User: Which surface does this minibinder cover on the PH domain of human Pleckstrin homology-like domain family A member 2?

Target: VLREGELEKRSDSLFQLWKKKRGVLTSDRLSLFPASPRARPKELRFHSILKVDCVERTGKYVYFTIVTTDHKEIDFRCAGESCWNAAIALALI

Starting binder: SEEKRRQAEAAAAQHAPIMSELKRRFGERVERDGLTPELLRRFLHQAASLDRDYELQLEQVAAQ

Predicted structure:
Amino acid sequence: VLREGELEKRSDSLFQLWKKKRGVLTSDRLSLFPASPRARPKELRFHSILKVDCVERTGKYVYFTIVTTDHKEIDFRCAGESCWNAAIALALI
Amino acid sequence: SEEKRRQAEAAAAQHAPIMSELKRRFGERVERDGLTPELLRRFLHQAASLDRDYELQLEQVAAQ
């Protein structure tokens, strides 16, 4: 485990709400565990990731998007000091 | 102002070692696995992402 902690993923639902996830970063994937027991974990294997785009910073959050090899865009945000975007970028190399 | 200058210097001081680590890891991958177009593309994407984050930090300082 390279990193474990909290980040938020934008929901795929009609409301597009930010949902808290427990992220687990390993050498070959990012796993996202939901707070709700009804929701299923999601895995993003690095071979399926094209790039990580840093989109915006506010006073509290950094916003970034993971683009998959099939061109889907998954939006994230995290506390600016947590630097999830940099950790993922380094891990993808 | 002096505070903006200090904040910009802090952002640069944070960015430089992160970029150096990316380059170091890239070099290790090239030595271990050889240079491939896919590896080069990944490096360029990650470098661009880290540079963009740095640019956003500087924009935030300038907007204060």
């Amino acid at each position: 485990v390279l990193r474990e902690g909290e980040l938020e993923k934008r929901s795929d639902s009609l409301f597009q709400l930010w949902k808290k996830k427990r992220g687990v970063l390993t050498s070959d994937r990012l796993s996202l565990f939901p707070a709700s027991p009804r929701a299923r974990p999601k895995e993003l294997r690095f071979h399926s990731i094209l790039k990580v785009d840093c989109v915006e910073r506010t006073g509290k959050y950094v916003y970034f998007t993971i683009v998959t090899t099939d061109h889907k865009e998954i939006d994230f945000r995290c506390a600016g000091e947590s630097c999830w975007n940099a950790a993922i970028a380094l891990a993808l190399i | 102002s002096e505070e903006k200058r200090r904040q910009a210097e802090a952002a640069a001081a944070q960015h430089a070692p992160i970029m150096s680590e990316l380059k170091r890891r890239f070099g290790e991958r090239v030595e271990r696995d050889g240079l491939t177009p896919e590896l080069l593309r990944r490096f360029l994407h990650q470098a661009a992402s880290l540079d963009r984050d740095y640019e956003l930090q500087l924009e935030q300082v300038a907007a204060q």

Reply: It covers a strand, a helix and adjoining loops. The binder's first helix lies against target Leu90 and Ile93. Its second follows the target from Lys51 to Thr58 and also meets the target helix between Asn85 and Leu92. All structures and shifts in binding here come from computer prediction, not laboratory measurement.

User: The first step is p.Gln60Ser, in the binder's second helix. Gln60 rests against target Arg57 and hydrogen-bonds to the backbone of target Thr58. What happens?

Reply: The prediction is about level, so the starting design remains the current lead. Ser60 makes no lasting contact, which suggests that the glutamine's interactions add little.

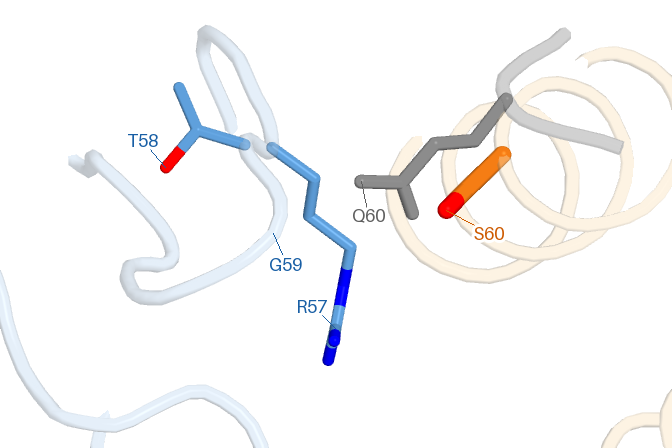
The change p.Gln60Ser near target Arg57, Thr58 and Gly59, with the old side chain gray, the new one orange and target residues blue. Only one of the repeated predictions is pictured each time, with dashes for its possible hydrogen bonds; the text counts only contacts that most of the models share.

User: What about p.Gln60Lys, replacing that same glutamine?

Reply: It comes out ahead in the prediction and becomes the current lead. Lys60 grazes target Thr58 and Gly59, while binder His45 gains contact with target Leu50. Such light contacts do not clearly explain the gain.

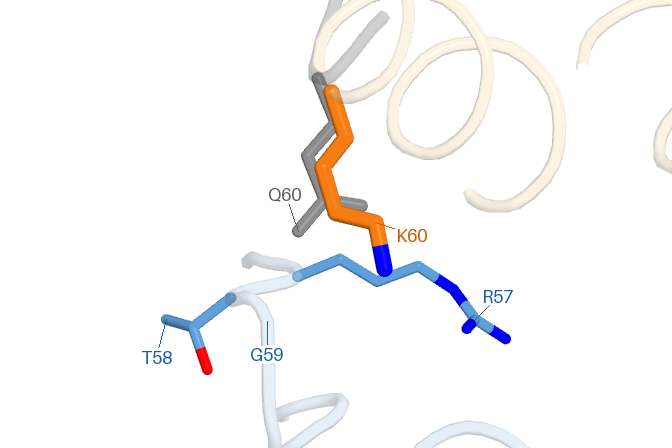
The change p.Gln60Lys beside target Arg57, Thr58 and Gly59.

User: Next is p.Arg52Glu/p.Asp53Leu. Both old residues touch target Cys54, and Asp53 also forms a salt bridge with target Arg57 and a hydrogen bond with target Asn85.

Reply: This scores far below the current lead, and the binder cannot be placed reliably. Leucine can make neither of the aspartate's polar interactions, a plausible cause, though the neighboring charge reversal may contribute.

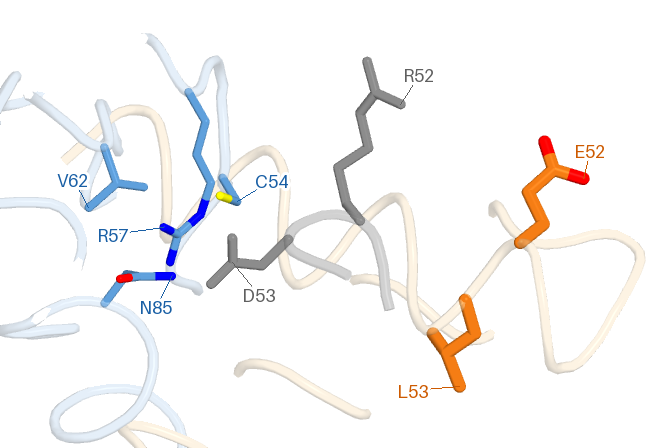
The changes p.Arg52Glu/p.Asp53Leu, overlaid on the earlier pose, with target Cys54, Arg57 and Asn85.

User: And p.Ile18Lys/p.Asp53Tyr? Ile18, in the first helix, sits against target Ala86 and Leu90, while Asp53 pairs with target Arg57.

Reply: The pair is computed to be strongly unfavorable, with no dependable binding arrangement. Lysine brings charge to a nonpolar patch, and tyrosine puts a bulky neutral ring in place of a small acid. Either could be responsible.

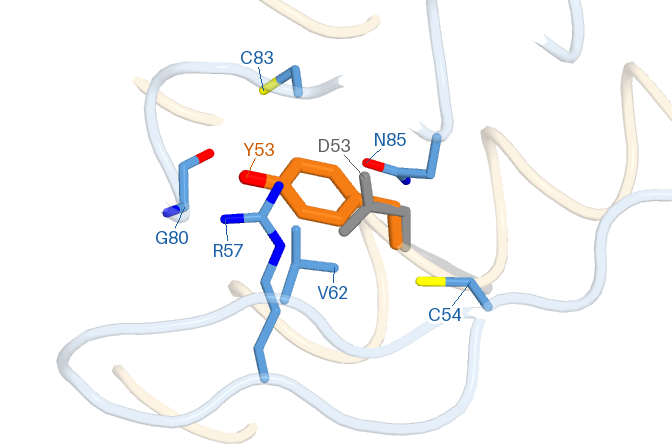
The change p.Asp53Tyr, superimposed on the earlier pose, near target Cys54, Arg57 and Asn85.

User: How does p.Arg42Ala/p.Lys60Leu fare? Arg42, in the second helix, hydrogen-bonds to the target backbone at Ile49 and Leu92, and Lys60 skims target Thr58 and Gly59.

Reply: It is expected to hurt badly, and the binder's position becomes uncertain. Alanine's side chain cannot donate hydrogen bonds, so an anchor may be lost, but the leucine's effect cannot be separated out.

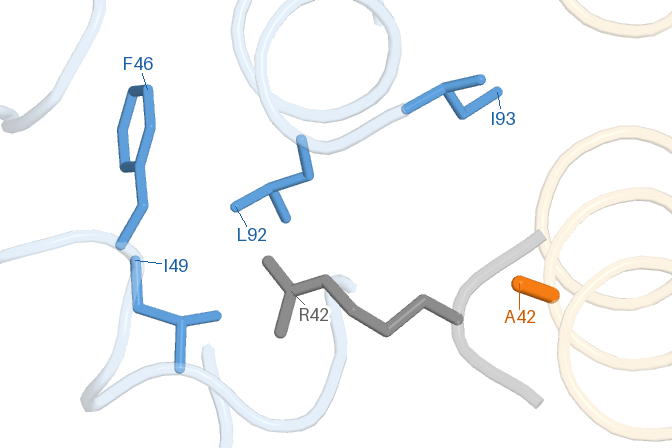
The change p.Arg42Ala with target Phe46, Ile49, Leu92 and Ile93.

User: Consider p.Arg25Phe/p.Leu56Glu. Arg25, in the first helix, touches target Leu90 and Ile93 and hydrogen-bonds to the former's backbone. Leu56, in the second, lies over target Cys54, Glu56 and Arg57.

Reply: That falls far behind in the prediction, without a trustworthy placement. Phenylalanine cannot keep the hydrogen bond, and the new glutamate may be repelled by target Glu56.

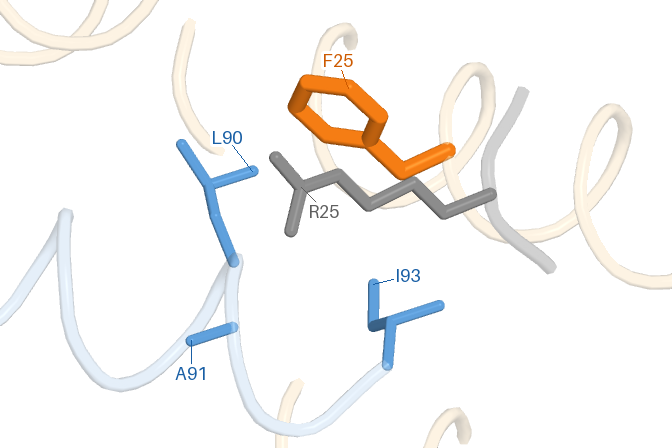
The change p.Arg25Phe near target Leu90, Ala91 and Ile93.

User: What of p.Phe26Val/p.Leu50Tyr? Phe26, in the first helix, brushes target Ile93, and binder Leu50, in the second, meets target Ala86 and Ala89.

Reply: The variant scores far below the current lead, and its contacts cannot be assigned. Those small alanines probably let the helices approach closely, leaving little room for tyrosine, although the valine could also matter.

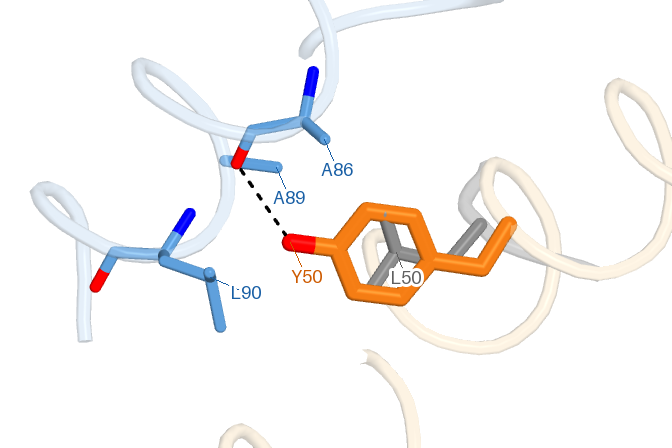
The change p.Leu50Tyr facing target Ala86, Ala89 and Leu90.

User: In p.Arg25Val/p.Arg42Glu, both arginines hydrogen-bond to the target backbone, the first at Leu90 and the second at Ile49 and Leu92. What is predicted?

Reply: Together the changes are highly unfavorable in the computation, leaving the complex ill-defined. Backbone carbonyls need hydrogen-bond donors, and neither new side chain supplies one, which may explain the result.

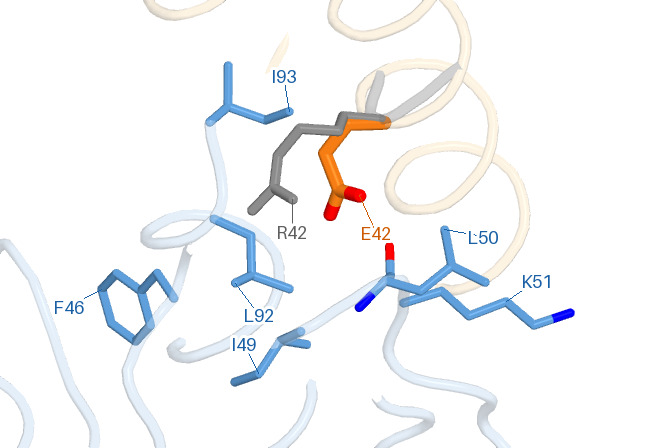
The change p.Arg42Glu, overlaid on the earlier pose, near target Ile49, Lys51 and Leu92.

User: And p.His45Ile alone? His45, in the second helix, lies against target Leu50 and Lys51.

Reply: This single change is expected to hurt greatly, and no reliable arrangement emerges. A flat ring may suit this stretch of strand better than a branched aliphatic side chain.

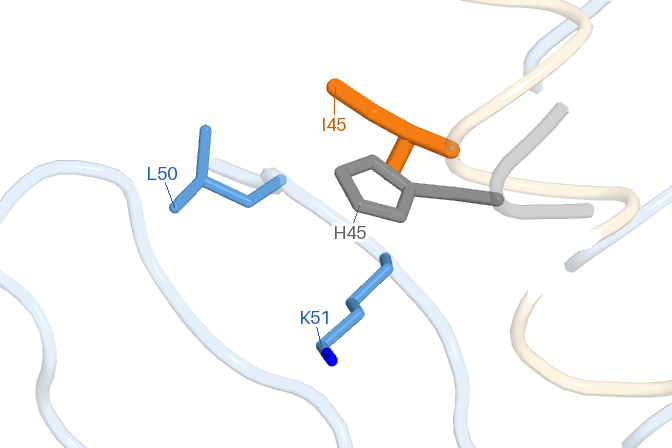
The change p.His45Ile beside target Leu50 and Lys51.

User: The next step is p.Phe26Tyr/p.Asp53Glu. Phe26 lightly contacts target Ile93, and Asp53 engages target Cys54, Arg57 and Asn85.

Reply: It comes out behind in the prediction, although both new residues keep those contacts. Binder Ser49 gains a hydrogen bond to the backbone of target Cys54, but binder Ile18, Arg29 and His45 lose their packing against target Leu90, Ile93 and Leu50, respectively. The longer acid or the added hydroxyl may nudge the helices out of position.

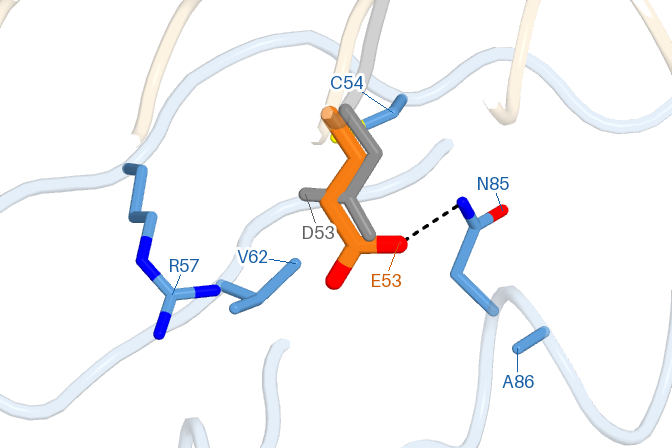
The change p.Asp53Glu among target Cys54, Arg57 and Asn85.

User: How about p.Gln46Ala/p.Leu50Ile? Gln46, in the second helix, hydrogen-bonds to the backbone of target Leu50 and touches target Ala89, Leu92 and Ile93. Binder Leu50 covers target Ala86 and Ala89.

Reply: It scores far below the current lead, with the binder's location unresolved. Alanine is probably too short to bridge the target's strand and helix, and isoleucine's different branching may add to the cost.

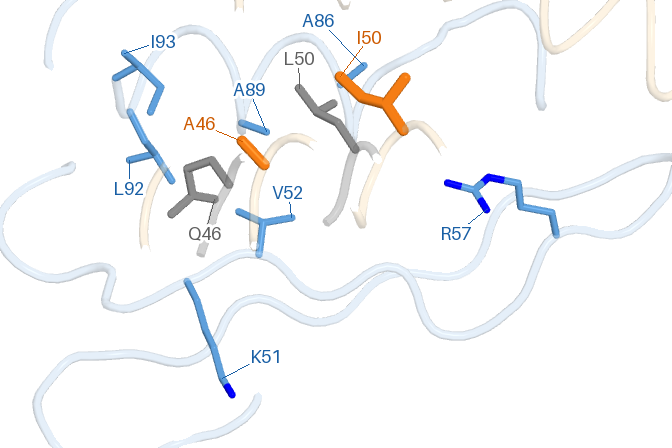
The changes p.Gln46Ala/p.Leu50Ile with target Val52, Ala86, Ala89 and Leu92.

User: What does p.Arg42Ala/p.Arg52Lys do? Arg42 bonds to the target backbone at Ile49 and Leu92, and Arg52 leans on target Cys54.

Reply: It is computed to be very unfavorable and gives no credible placement. Since lysine preserves the charge, suspicion falls on losing Arg42, though that change is not tested alone.

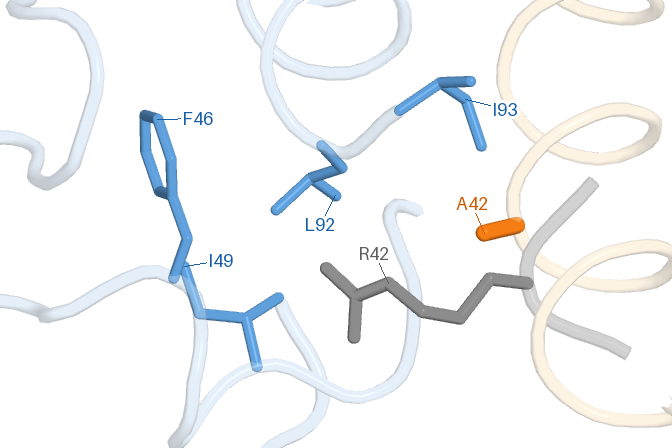
The change p.Arg42Ala, superimposed on the earlier pose, near target Ile49 and Leu92.

User: Take p.Gln46Ala/p.Leu56Phe. Gln46 spans the target's strand and helix, while Leu56 contacts target Cys54, Glu56 and Arg57.

Reply: The prediction puts it far behind, with the binder sitting differently. Ala46 keeps only target Ala89, and Phe56 finds no consistent partner. The lost bridge, the larger ring or both could drive the shift.

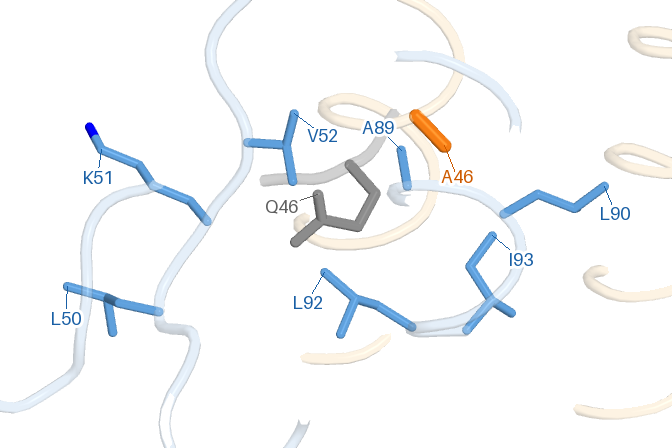
The change p.Gln46Ala near target Leu50, Ala89, Leu92 and Ile93.

User: And p.Gln46Ala/p.Lys60Glu, involving that same glutamine and the lysine beside target Thr58 and Gly59?

Reply: This too is expected to hurt severely. Ala46 again reaches only target Ala89, and Glu60 has no stable contact. Binder Arg42 loses its bond to target Ile49, while binder Leu50 and Leu56 lose target Ala89 and Cys54, respectively. Gln46 may help seat its neighbors, but the charge reversal could share the blame.

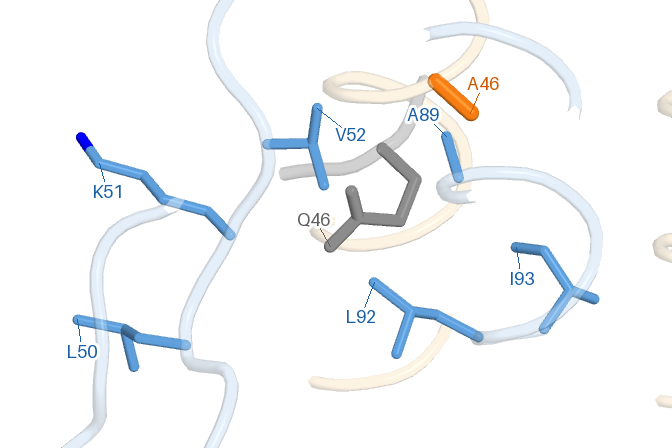
The change p.Gln46Ala with target Leu50, Val52, Ala89 and Leu92.

User: What about p.Ile18Phe/p.Arg41Gln? Ile18 touches target Ala86 and Leu90, and Arg41, in the second helix, has no persistent target contact.

Reply: The pair is computed to be favorable, and both changes join Lys60 in the current lead. Phe18 keeps the old partners and adds target Cys83, while Gln41 stays unengaged. Binder Gln14 also reaches target Cys83, and Lys60 settles against target Thr58, though binder Arg29 and Leu50 lose packing with target Ile93 and Ala89, respectively. The ring plausibly covers more nonpolar surface, but neither change is isolated.

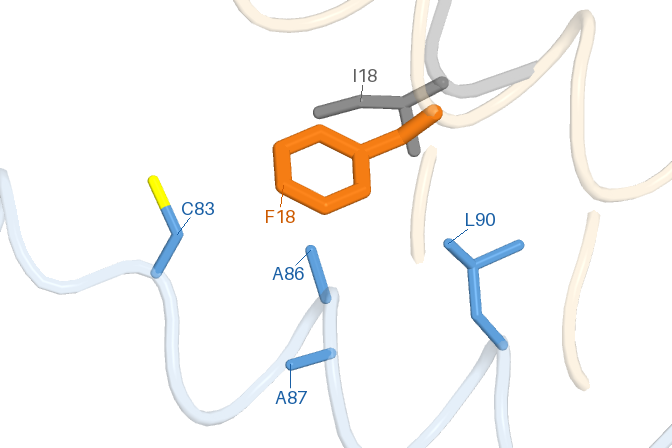
The change p.Ile18Phe facing target Cys83, Ala86 and Leu90.

User: Next is p.Phe43Lys/p.His45Met. Phe43, in the second helix, just reaches target Ile93, and His45 rests on target Leu50 and Lys51.

Reply: It scores far below the current lead, and the binding geometry is unclear. Methionine lacks a ring, as isoleucine did here, and replacing Phe43 with a charged residue might disturb the binder's own packing.

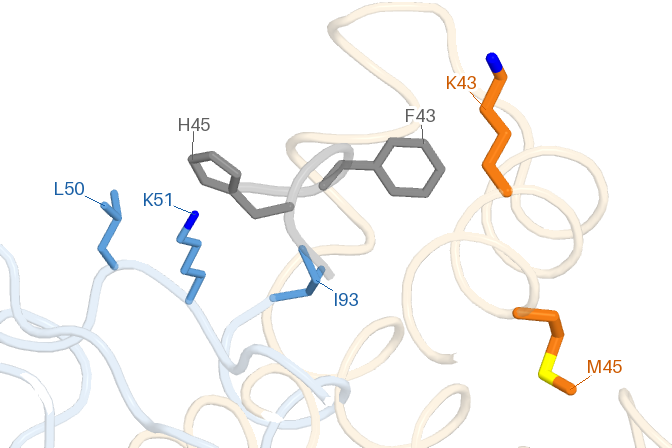
The changes p.Phe43Lys/p.His45Met, overlaid on the earlier pose, with target Leu50, Lys51 and Ile93.

User: And p.Pro17Ser/p.His45Tyr? Pro17, in the first helix, has no regular target contact, and His45 still meets target Leu50 and Lys51.

Reply: This comes out ahead in the prediction and becomes the current lead. Tyr45 keeps the histidine's partners, and Ser17 makes no lasting contact. Binder Gln14 loses target Cys83, and Phe18 loses target Leu90, so contacts alone do not explain the gain. A broader ring may cover the strand better, or removing proline may steady the helix.

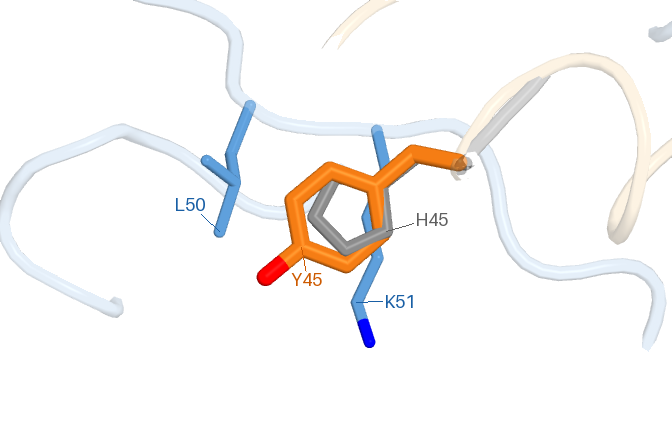
The change p.His45Tyr beside target Leu50 and Lys51.

User: Which design ranks highest overall?

Reply: The one carrying p.Pro17Ser/p.Ile18Phe/p.Arg41Gln/p.His45Tyr/p.Gln60Lys. It scores far above the start, with a confidently predicted interface.

Its sequence: SEEKRRQAEAAAAQHASFMSELKRRFGERVERDGLTPELLQRFLYQAASLDRDYELQLEKVAAQ

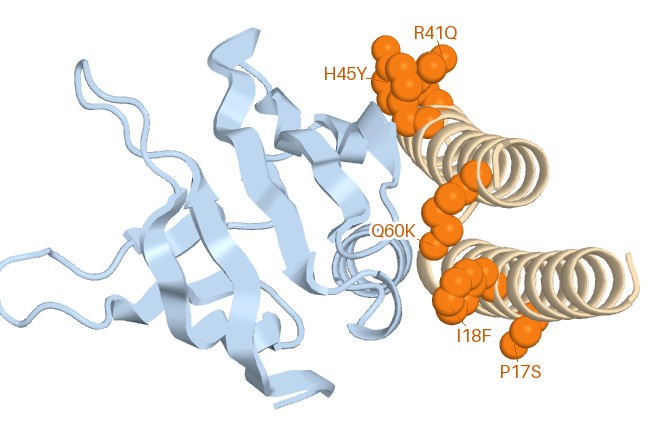
The whole final complex, with the target pale blue, the binder pale orange and side chains that differ from the start as orange spheres.

User: So what does this target want from a binder?

Reply: The predictions favor side chains that hydrogen-bond to its exposed backbone: binder Arg25 to target Leu90, binder Arg42 to target Ile49 and Leu92, and binder Gln46 to target Leu50 and Val52. They also favor a short acid at binder position 53, facing target Arg57 and Asn85.

Around those polar contacts, the preferred binder has an aromatic ring at 18 against the target helix, another at 45 against the strand, leucines at 50 and 56, and lysine at 60.

The predictions argue against removing those hydrogen-bond donors, replacing Asp53, putting charge at 18 or 56, crowding position 50, or giving up the ring at 45. Only positions 45 and 60 are changed on their own, so the other preferences are inferences from paired changes.